# A nanobody against a Xanthomonas diguanylate cyclase

A histidine on one helix of this Xanthomonas diguanylate cyclase sat among nanobody side chains, accepting or donating hydrogen bonds with a pair of asparagines. Let's tour the surface around it.

The target: MMRQLEYRASHDVLTALPNRREAERVLQQWLDEAQAGGAPLALALADIDHFKRINDAHGHEVGDAVLRAVGEVLADQEHAHCFAARHGGEEFLLAVTGLEAAHARALFEQQRQRLGTIAIAADEATVQCTASMGMAMSNEAHSRRELLALADRRLYHAKRQGRDRLIDQ

The starting nanobody: QVQLQESGGGLVQAGGSLRLSCKASGITIRRYMMTWYRQAPGKERELVALISEDGLTITVDSVKGRFTISRDNVQNTVYLEMNNLKPEDTAVYYCNALLIKELENYWGQGTQVTVSS

This is the structural model for those sequences.
């Protein structure tokens, strides 16, 4: 009972990933550790490219199947040092602790490419997607809000530059 | 002890080809994300290509179509096929093995690639 209630309070029902509230709690913890001289924190915000078009063309059930598949891909990498969450409707948060920027970028790029391998059957069509990402490191910000804002700005630039890419500067 | 040994670097004229190898010992690369990085003089180390444990490959735009990463889990070796080389590809190339689940992160010593015009 208690464990089930804690799970429901911290996880998104559709994707089974941690929810936004749990993501912000974990981010704050890891940022506090990085600011205290511990392991660095890398953060990425990801959006599924053209998700509205998927819903418009194939309906919300197909869109939900895409989000579930995203959740499965991201959950496969979840462990003590790597975290993923559903941060919004089609927006996801990835975080890793203990990696320098170049390694964190490689890990997030790997995950971004894995999302591009999703294929959902929708009647006679196959629905695929790509993701755009903005990445920021803990040493680039003084607060969780500032770190998220930086990643979000870079995500915006990724979309403006043609989507299907990661921006970390 | 874990070692990543790069080989196959050298001097080549622009338009030429090289094949880099990264032989691992002390680990079995099957579970690792394997990555090639490069560092030119006075510049920061940058990602070139990676290959996941399940064979997904990624190359950066500046080398896409010219460089191909591959892995041989039986020989415990990762390769970087480099074609149509340009002077801007001149750098020390480093092999990296990462298993984030265990925080295992290993670097090779590097191999020099020099592309003359």
């Amino acid at each position: 009972m208690m464990r089930q209630l804690e799970y429901r309070a911290s996880h998104d029902v559709l994707t089974a990933l941690p929810n936004r509230r749990e993501a912000e709690r974990v981010l704050q913890q890891w940022l506090d550790e990085a600011q205290a001289g511990g392991a660095p924190l890398a953060l990425a915000l990801a959006d599924i490219d053209h998700f509205k078009r998927i819903n418009d063309a194939h309906g919300h059930e197909v869109g939900d199947a895409v989000l579930r598949a995203v959740g499965e891909v991201l959950a496969d990498q979840e462990h003590a040092h790597c975290f993923a969450a559903r941060h919004g409707g089609e927006e996801f948060l990835l975080a890793v602790t203990g990696l320098e920027a170049a390694h964190a970028r490689a890990l997030f790029e790997q995950q971004r490419q894995r999302l591009g391998t999703i294929a959902i059957a929708a009647d006679e069509a196959t629905v695929q997607c790509t993701a755009s990402m903005g990445m920021a490191m803990s040493n680039e910000a003084h607060s969780r809000r500032e770190l998220l804002a930086l990643a979000d700005r870079r995500l915006y630039h990724a979309k403006r530059q043609g989507r299907d890419r990661l921006i970390d500067q | 002890q874990v070692q990543l040994q790069e080989s196959g670097g050298g001097l080549v004229q622009a338009g030429g080809s090289l094949r880099l190898s990264c032989k691992a010992s002390g680990i079995t690369i099957r579970r690792y994300m394997m990555t090639w990085y490069r560092q030119a003089p006075g510049k920061e180390r940058e990602l070139v290509a990676l290959i996941s444990e399940d064979g997904l490959t990624i190359t950066v735009d500046s080398v896409k179509g010219r460089f191909t990463i591959s892995r041989d889990n039986v020989q415990n070796t990762v390769y970087l096929e480099m074609n149509n080389l340009k002077p801007e590809d001149t750098a020390v190339y480093y092999c990296n093995a990462l298993l984030i689940k265990e925080l295992e992160n290993y670097w090779g010593q590097g191999t020099q690639v020099t592309v003359s015009s």

Nothing here was measured: the structures were predicted, and every verdict on binding was drawn from them. Numbering is sequential along each chain, with no antibody scheme.

That histidine was the target's H103. Its helix continued through A106 and Q110 to R114, facing the nanobody's CDR2, while a neighboring patch of loops and strands faced CDR3. Each candidate was built on the current lead, initially the starting design.

## The CDR3 patch and the helix beside it

We began with I100D, in CDR3, where the isoleucine lay against the target's H79, H81, V96 and L99. The calculation strongly disfavored it. No reliable pose emerged, probably because a carboxylate is costly to bury against valine and leucine.

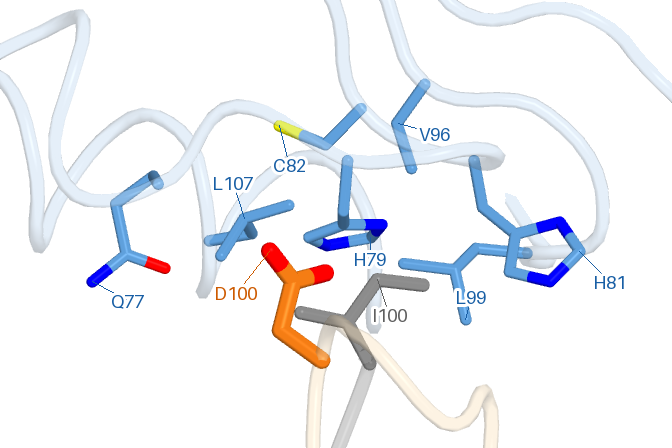
I100D near target H79, H81, V96 and L99, with the old side chain gray, the new one orange and target residues blue. Here and below, any dashes link polar atoms that lie close in one sampled model; the text goes by what most predictions agree on, which may be fewer bonds.

The next candidate combined L56W and I58F in CDR2. The leucine had touched target Q113 and R114, and the isoleucine E109, Q110 and Q113. Predicted binding was weaker, and the placement became uncertain. Two larger rings may have crowded the helix, though neither could be blamed individually.

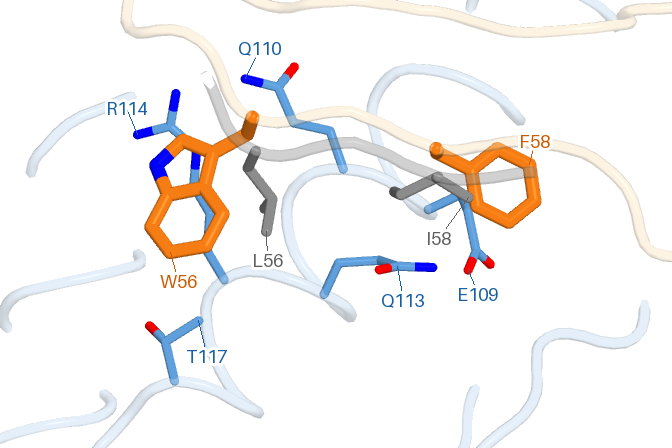
L56W and I58F beside target E109, Q110, Q113 and R114.

I100F returned to the isoleucine on the target's H79, H81, V96 and L99. The modelled interaction got stronger, making this the current lead. Phenylalanine kept all four partners and reached target L107, suggesting that the patch welcomed a broad nonpolar group. The whole nanobody also shifted: its T35 and Y37 formed hydrogen bonds to target H103 and E100, respectively, and CDR2 found different neighbors.

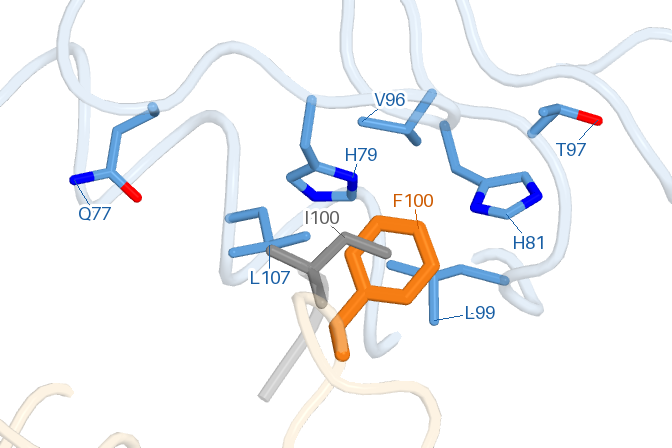
I100F among target H79, H81, V96, L99 and L107.

## The helix from A102 to Q110

In this pose, the nanobody's I58 rested on target R105 and A106. I58K was predicted to be very harmful. The model could not settle on a complex, perhaps because the change put a positive charge beside an arginine.

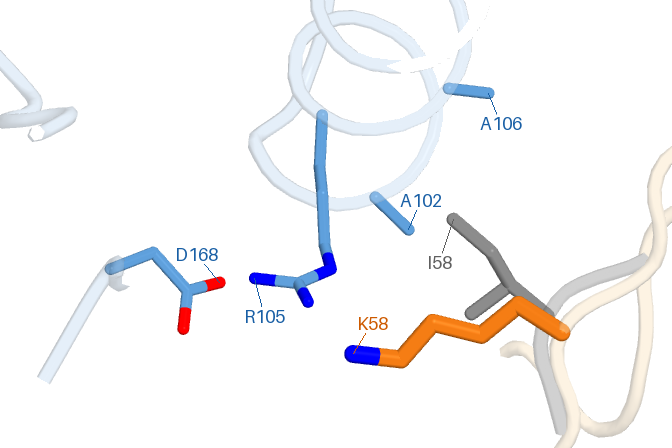
I58K near target A102, R105 and A106.

What about I58L, a mere isomer, against the same R105 and A106? The calculation disfavored it. Leucine made no consistent contact, and the nanobody's M33 and L50 both lost target H103. Shape seemed to matter: isoleucine branches next to the backbone, while leucine branches farther out.

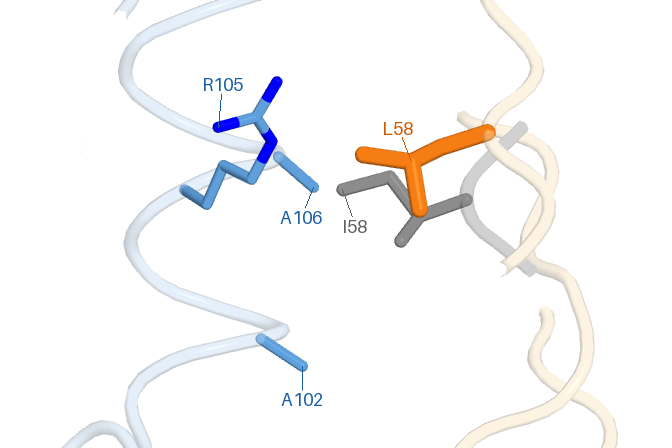
I58L beside target A102, R105 and A106.

L50F and L56H came together. The first leucine had covered target A102, H103 and A106, and the second A106 and E109. Predicted binding was much weaker, with no dependable pose. A ring at 50 might have been too bulky, or histidine at 56 too polar.

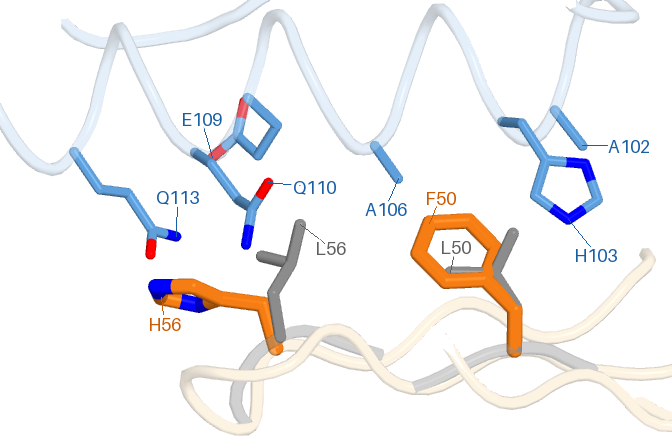
L50F and L56H along target A102, H103, A106 and E109.

L50K changed only the leucine over target A102, H103 and A106. The modelled interaction weakened sharply, and no convincing arrangement remained. Alanines offer a buried charge no partner, so this spot probably needed a close nonpolar fit.

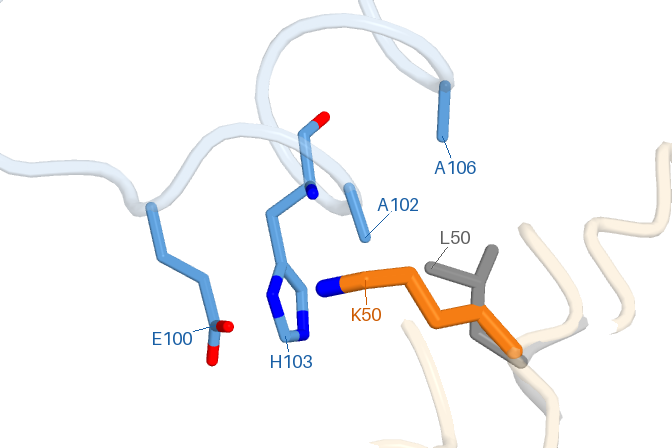
L50K near target E100, A102, H103 and A106.

In CDR1, M33L replaced a methionine touching target H103 and A106. This was strongly disfavored by the calculation, and the pose became unreliable. Both residues are hydrophobic, but methionine's flexible, unbranched chain may have fitted where a forked one could not.

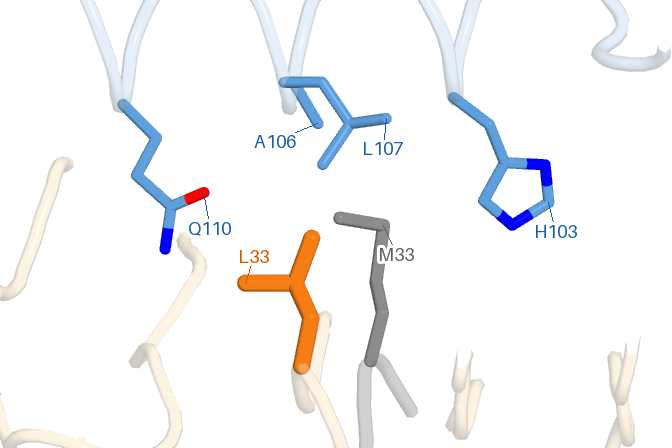
M33L beside target H103, A106 and L107.

Then came S52L with L56W. The serine had hydrogen-bonded to target Q110, while the leucine lay on A106 and E109. Together they were predicted to be very harmful, leaving no trustworthy complex. Losing the hydroxyl or adding bulk at either position could have been responsible.

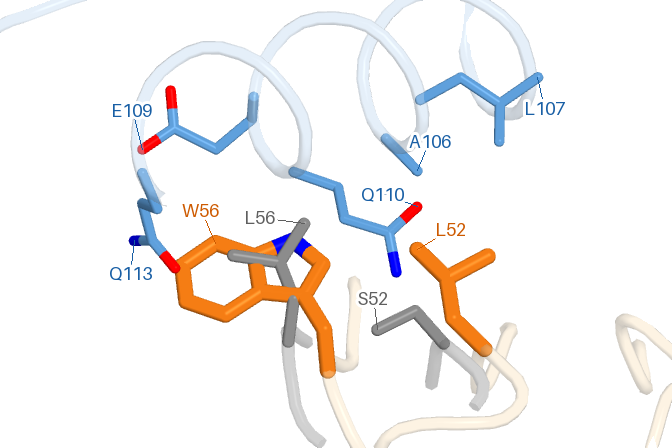
S52L and L56W near target A106, E109 and Q110.

S52H and D54N altered two residues that both hydrogen-bonded to target Q110. Predicted binding fell a long way, and the model found no secure placement. The new side chains could still form hydrogen bonds, so the larger size at 52 or the lost charge at 54 may have mattered.

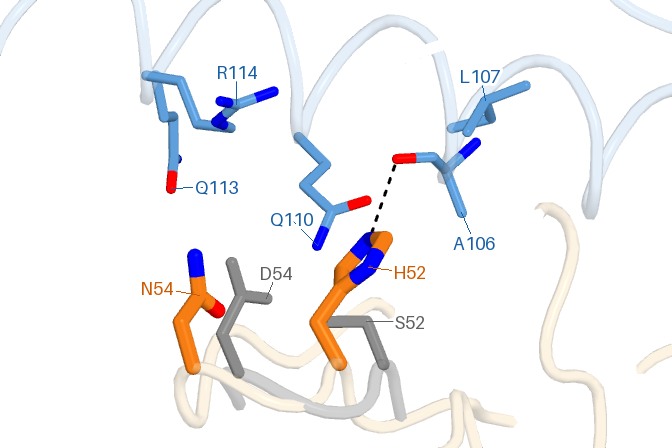
S52H and D54N near target Q110, Q113 and R114.

## The helix toward T117, and CDR3 again

L56F changed just the leucine on target A106 and E109. The calculation favored it, and it joined I100F in the current lead. The pose shifted again, placing the ring along target Q110, Q113, R114 and T117, while the nanobody's Y37 regained a starting hydrogen bond to the backbone of target A102. Long polar side chains have nonpolar stems, which plausibly made a shelf for the ring.

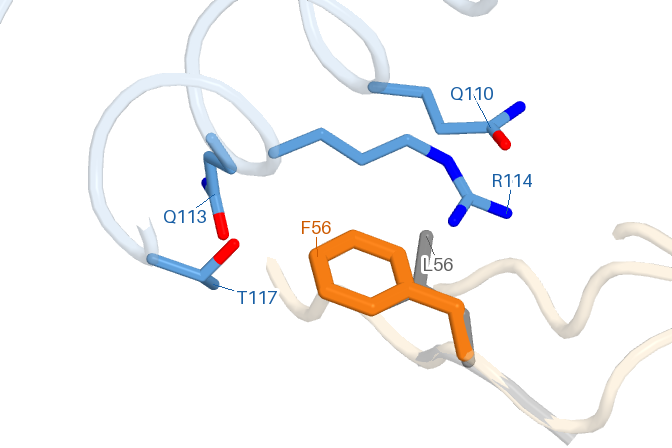
L56F against target Q110, Q113, R114 and T117.

I58V was paired with the CDR3 change N105S. The isoleucine now touched target E109 and Q113, and the asparagine only grazed H103. The modelled interaction got stronger, and both changes were carried forward. Valine sat on target Q110 and Q113, retaining a branch next to the backbone, and serine hydrogen-bonded to H103. Either or both could have supplied the gain.

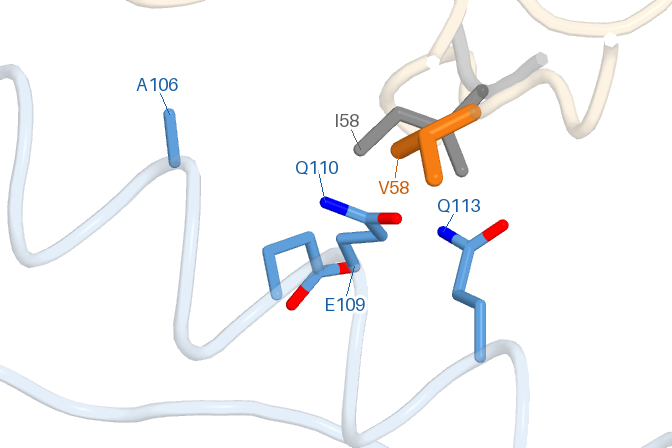
I58V beside target E109, Q110 and Q113.

F100V shrank the ring that contacted target H79, H81, C82, V96, L99 and L107. It was predicted to be harmless but no help, so phenylalanine stayed. Valine kept only L99, yet the nanobody's M33 and L98 gained contacts, and the backbone of its K101 hydrogen-bonded to target H81. These may have compensated for the smaller side chain.

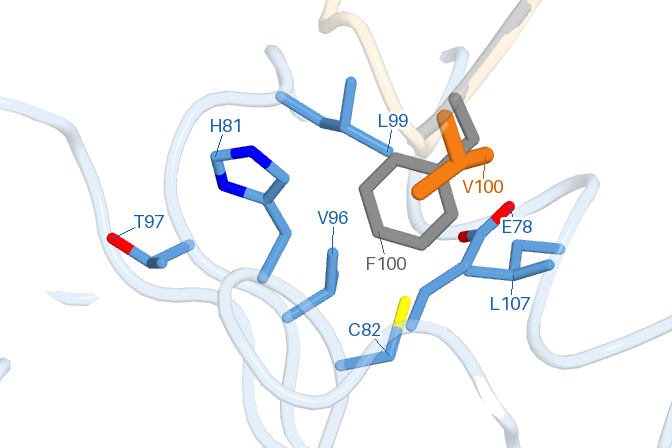
F100V among target H81, C82, V96, L99 and L107.

Another candidate joined F56Y with S105L, changing the ring on target Q110, Q113, R114 and T117 and the serine bonded to H103. Predicted binding was far weaker. The nanobody shifted, tyrosine landed on target A106 and E109, and leucine found no lasting partner. The lost hydrogen bond was a plausible cause, but so was tyrosine's added hydroxyl.

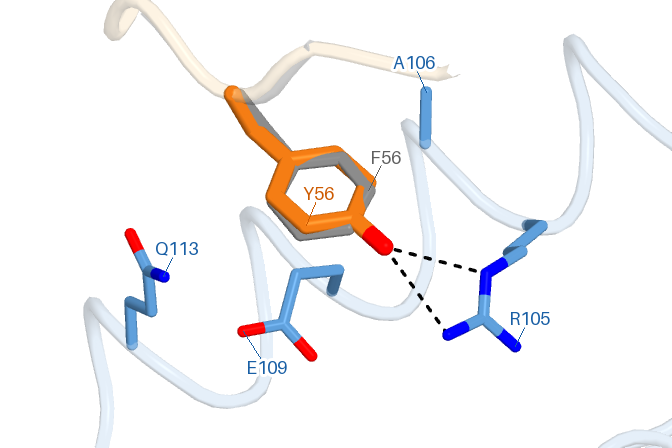
F56Y near target R105, A106, E109 and Q113.

F56W and V58M enlarged that same ring and the valine on target Q110 and Q113. The calculation strongly disfavored the pair. Tryptophan retained only T117, methionine touched E109 and Q113, and the nanobody's S52 lost a hydrogen bond to target R114. The extra bulk probably disturbed the fit along the helix.

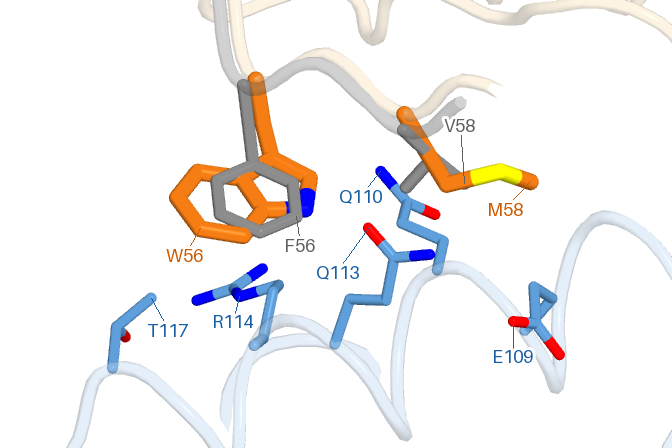
F56W and V58M along target E109, Q110, Q113, R114 and T117.

## What the target asks of a binder

The best design carried L56F, I58V, I100F and N105S. Its interface was confidently modelled, and its predicted binding was far stronger than the starting design's.

Its sequence: QVQLQESGGGLVQAGGSLRLSCKASGITIRRYMMTWYRQAPGKERELVALISEDGFTVTVDSVKGRFTISRDNVQNTVYLEMNNLKPEDTAVYYCNALLFKELESYWGQGTQVTVSS

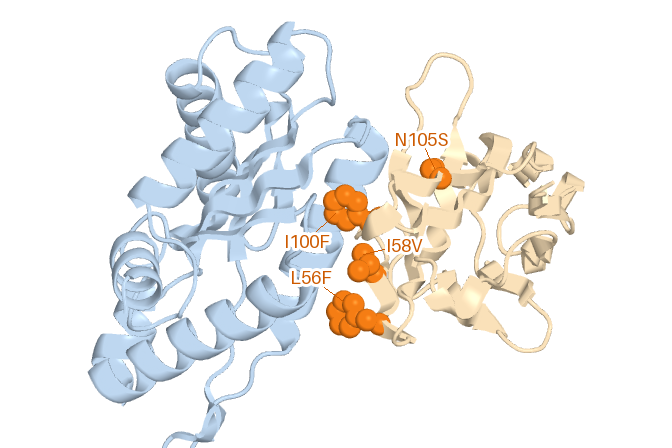
The whole final complex, with the target pale blue, the nanobody pale orange and side chains that differ from the start as orange spheres.

The predictions favored a nonpolar residue at nanobody position 100, facing the target's V96 and L99 patch. Phenylalanine beat isoleucine, though valine matched it in a later lead. Along the helix, they favored phenylalanine at 56 and a compact residue branched next to the backbone, valine or isoleucine, at 58.

The favored design also kept M33 and L50 against the helix. Its polar anchors included S52 and D54 at target R114, through a hydrogen bond and a salt bridge, and N96 and S105 hydrogen-bonded to target H103.

The calculations argued against aspartate at 100, lysine at 50 or 58, and even the modest switch to leucine at 33 or 58. Tryptophan, tyrosine and histidine at 56 appeared only in disfavored pairs, as did larger residues at 52, so those warnings are less certain. Overall, the predictions favored closely fitting nonpolar side chains, with small polar partners for the target's H103 and R114.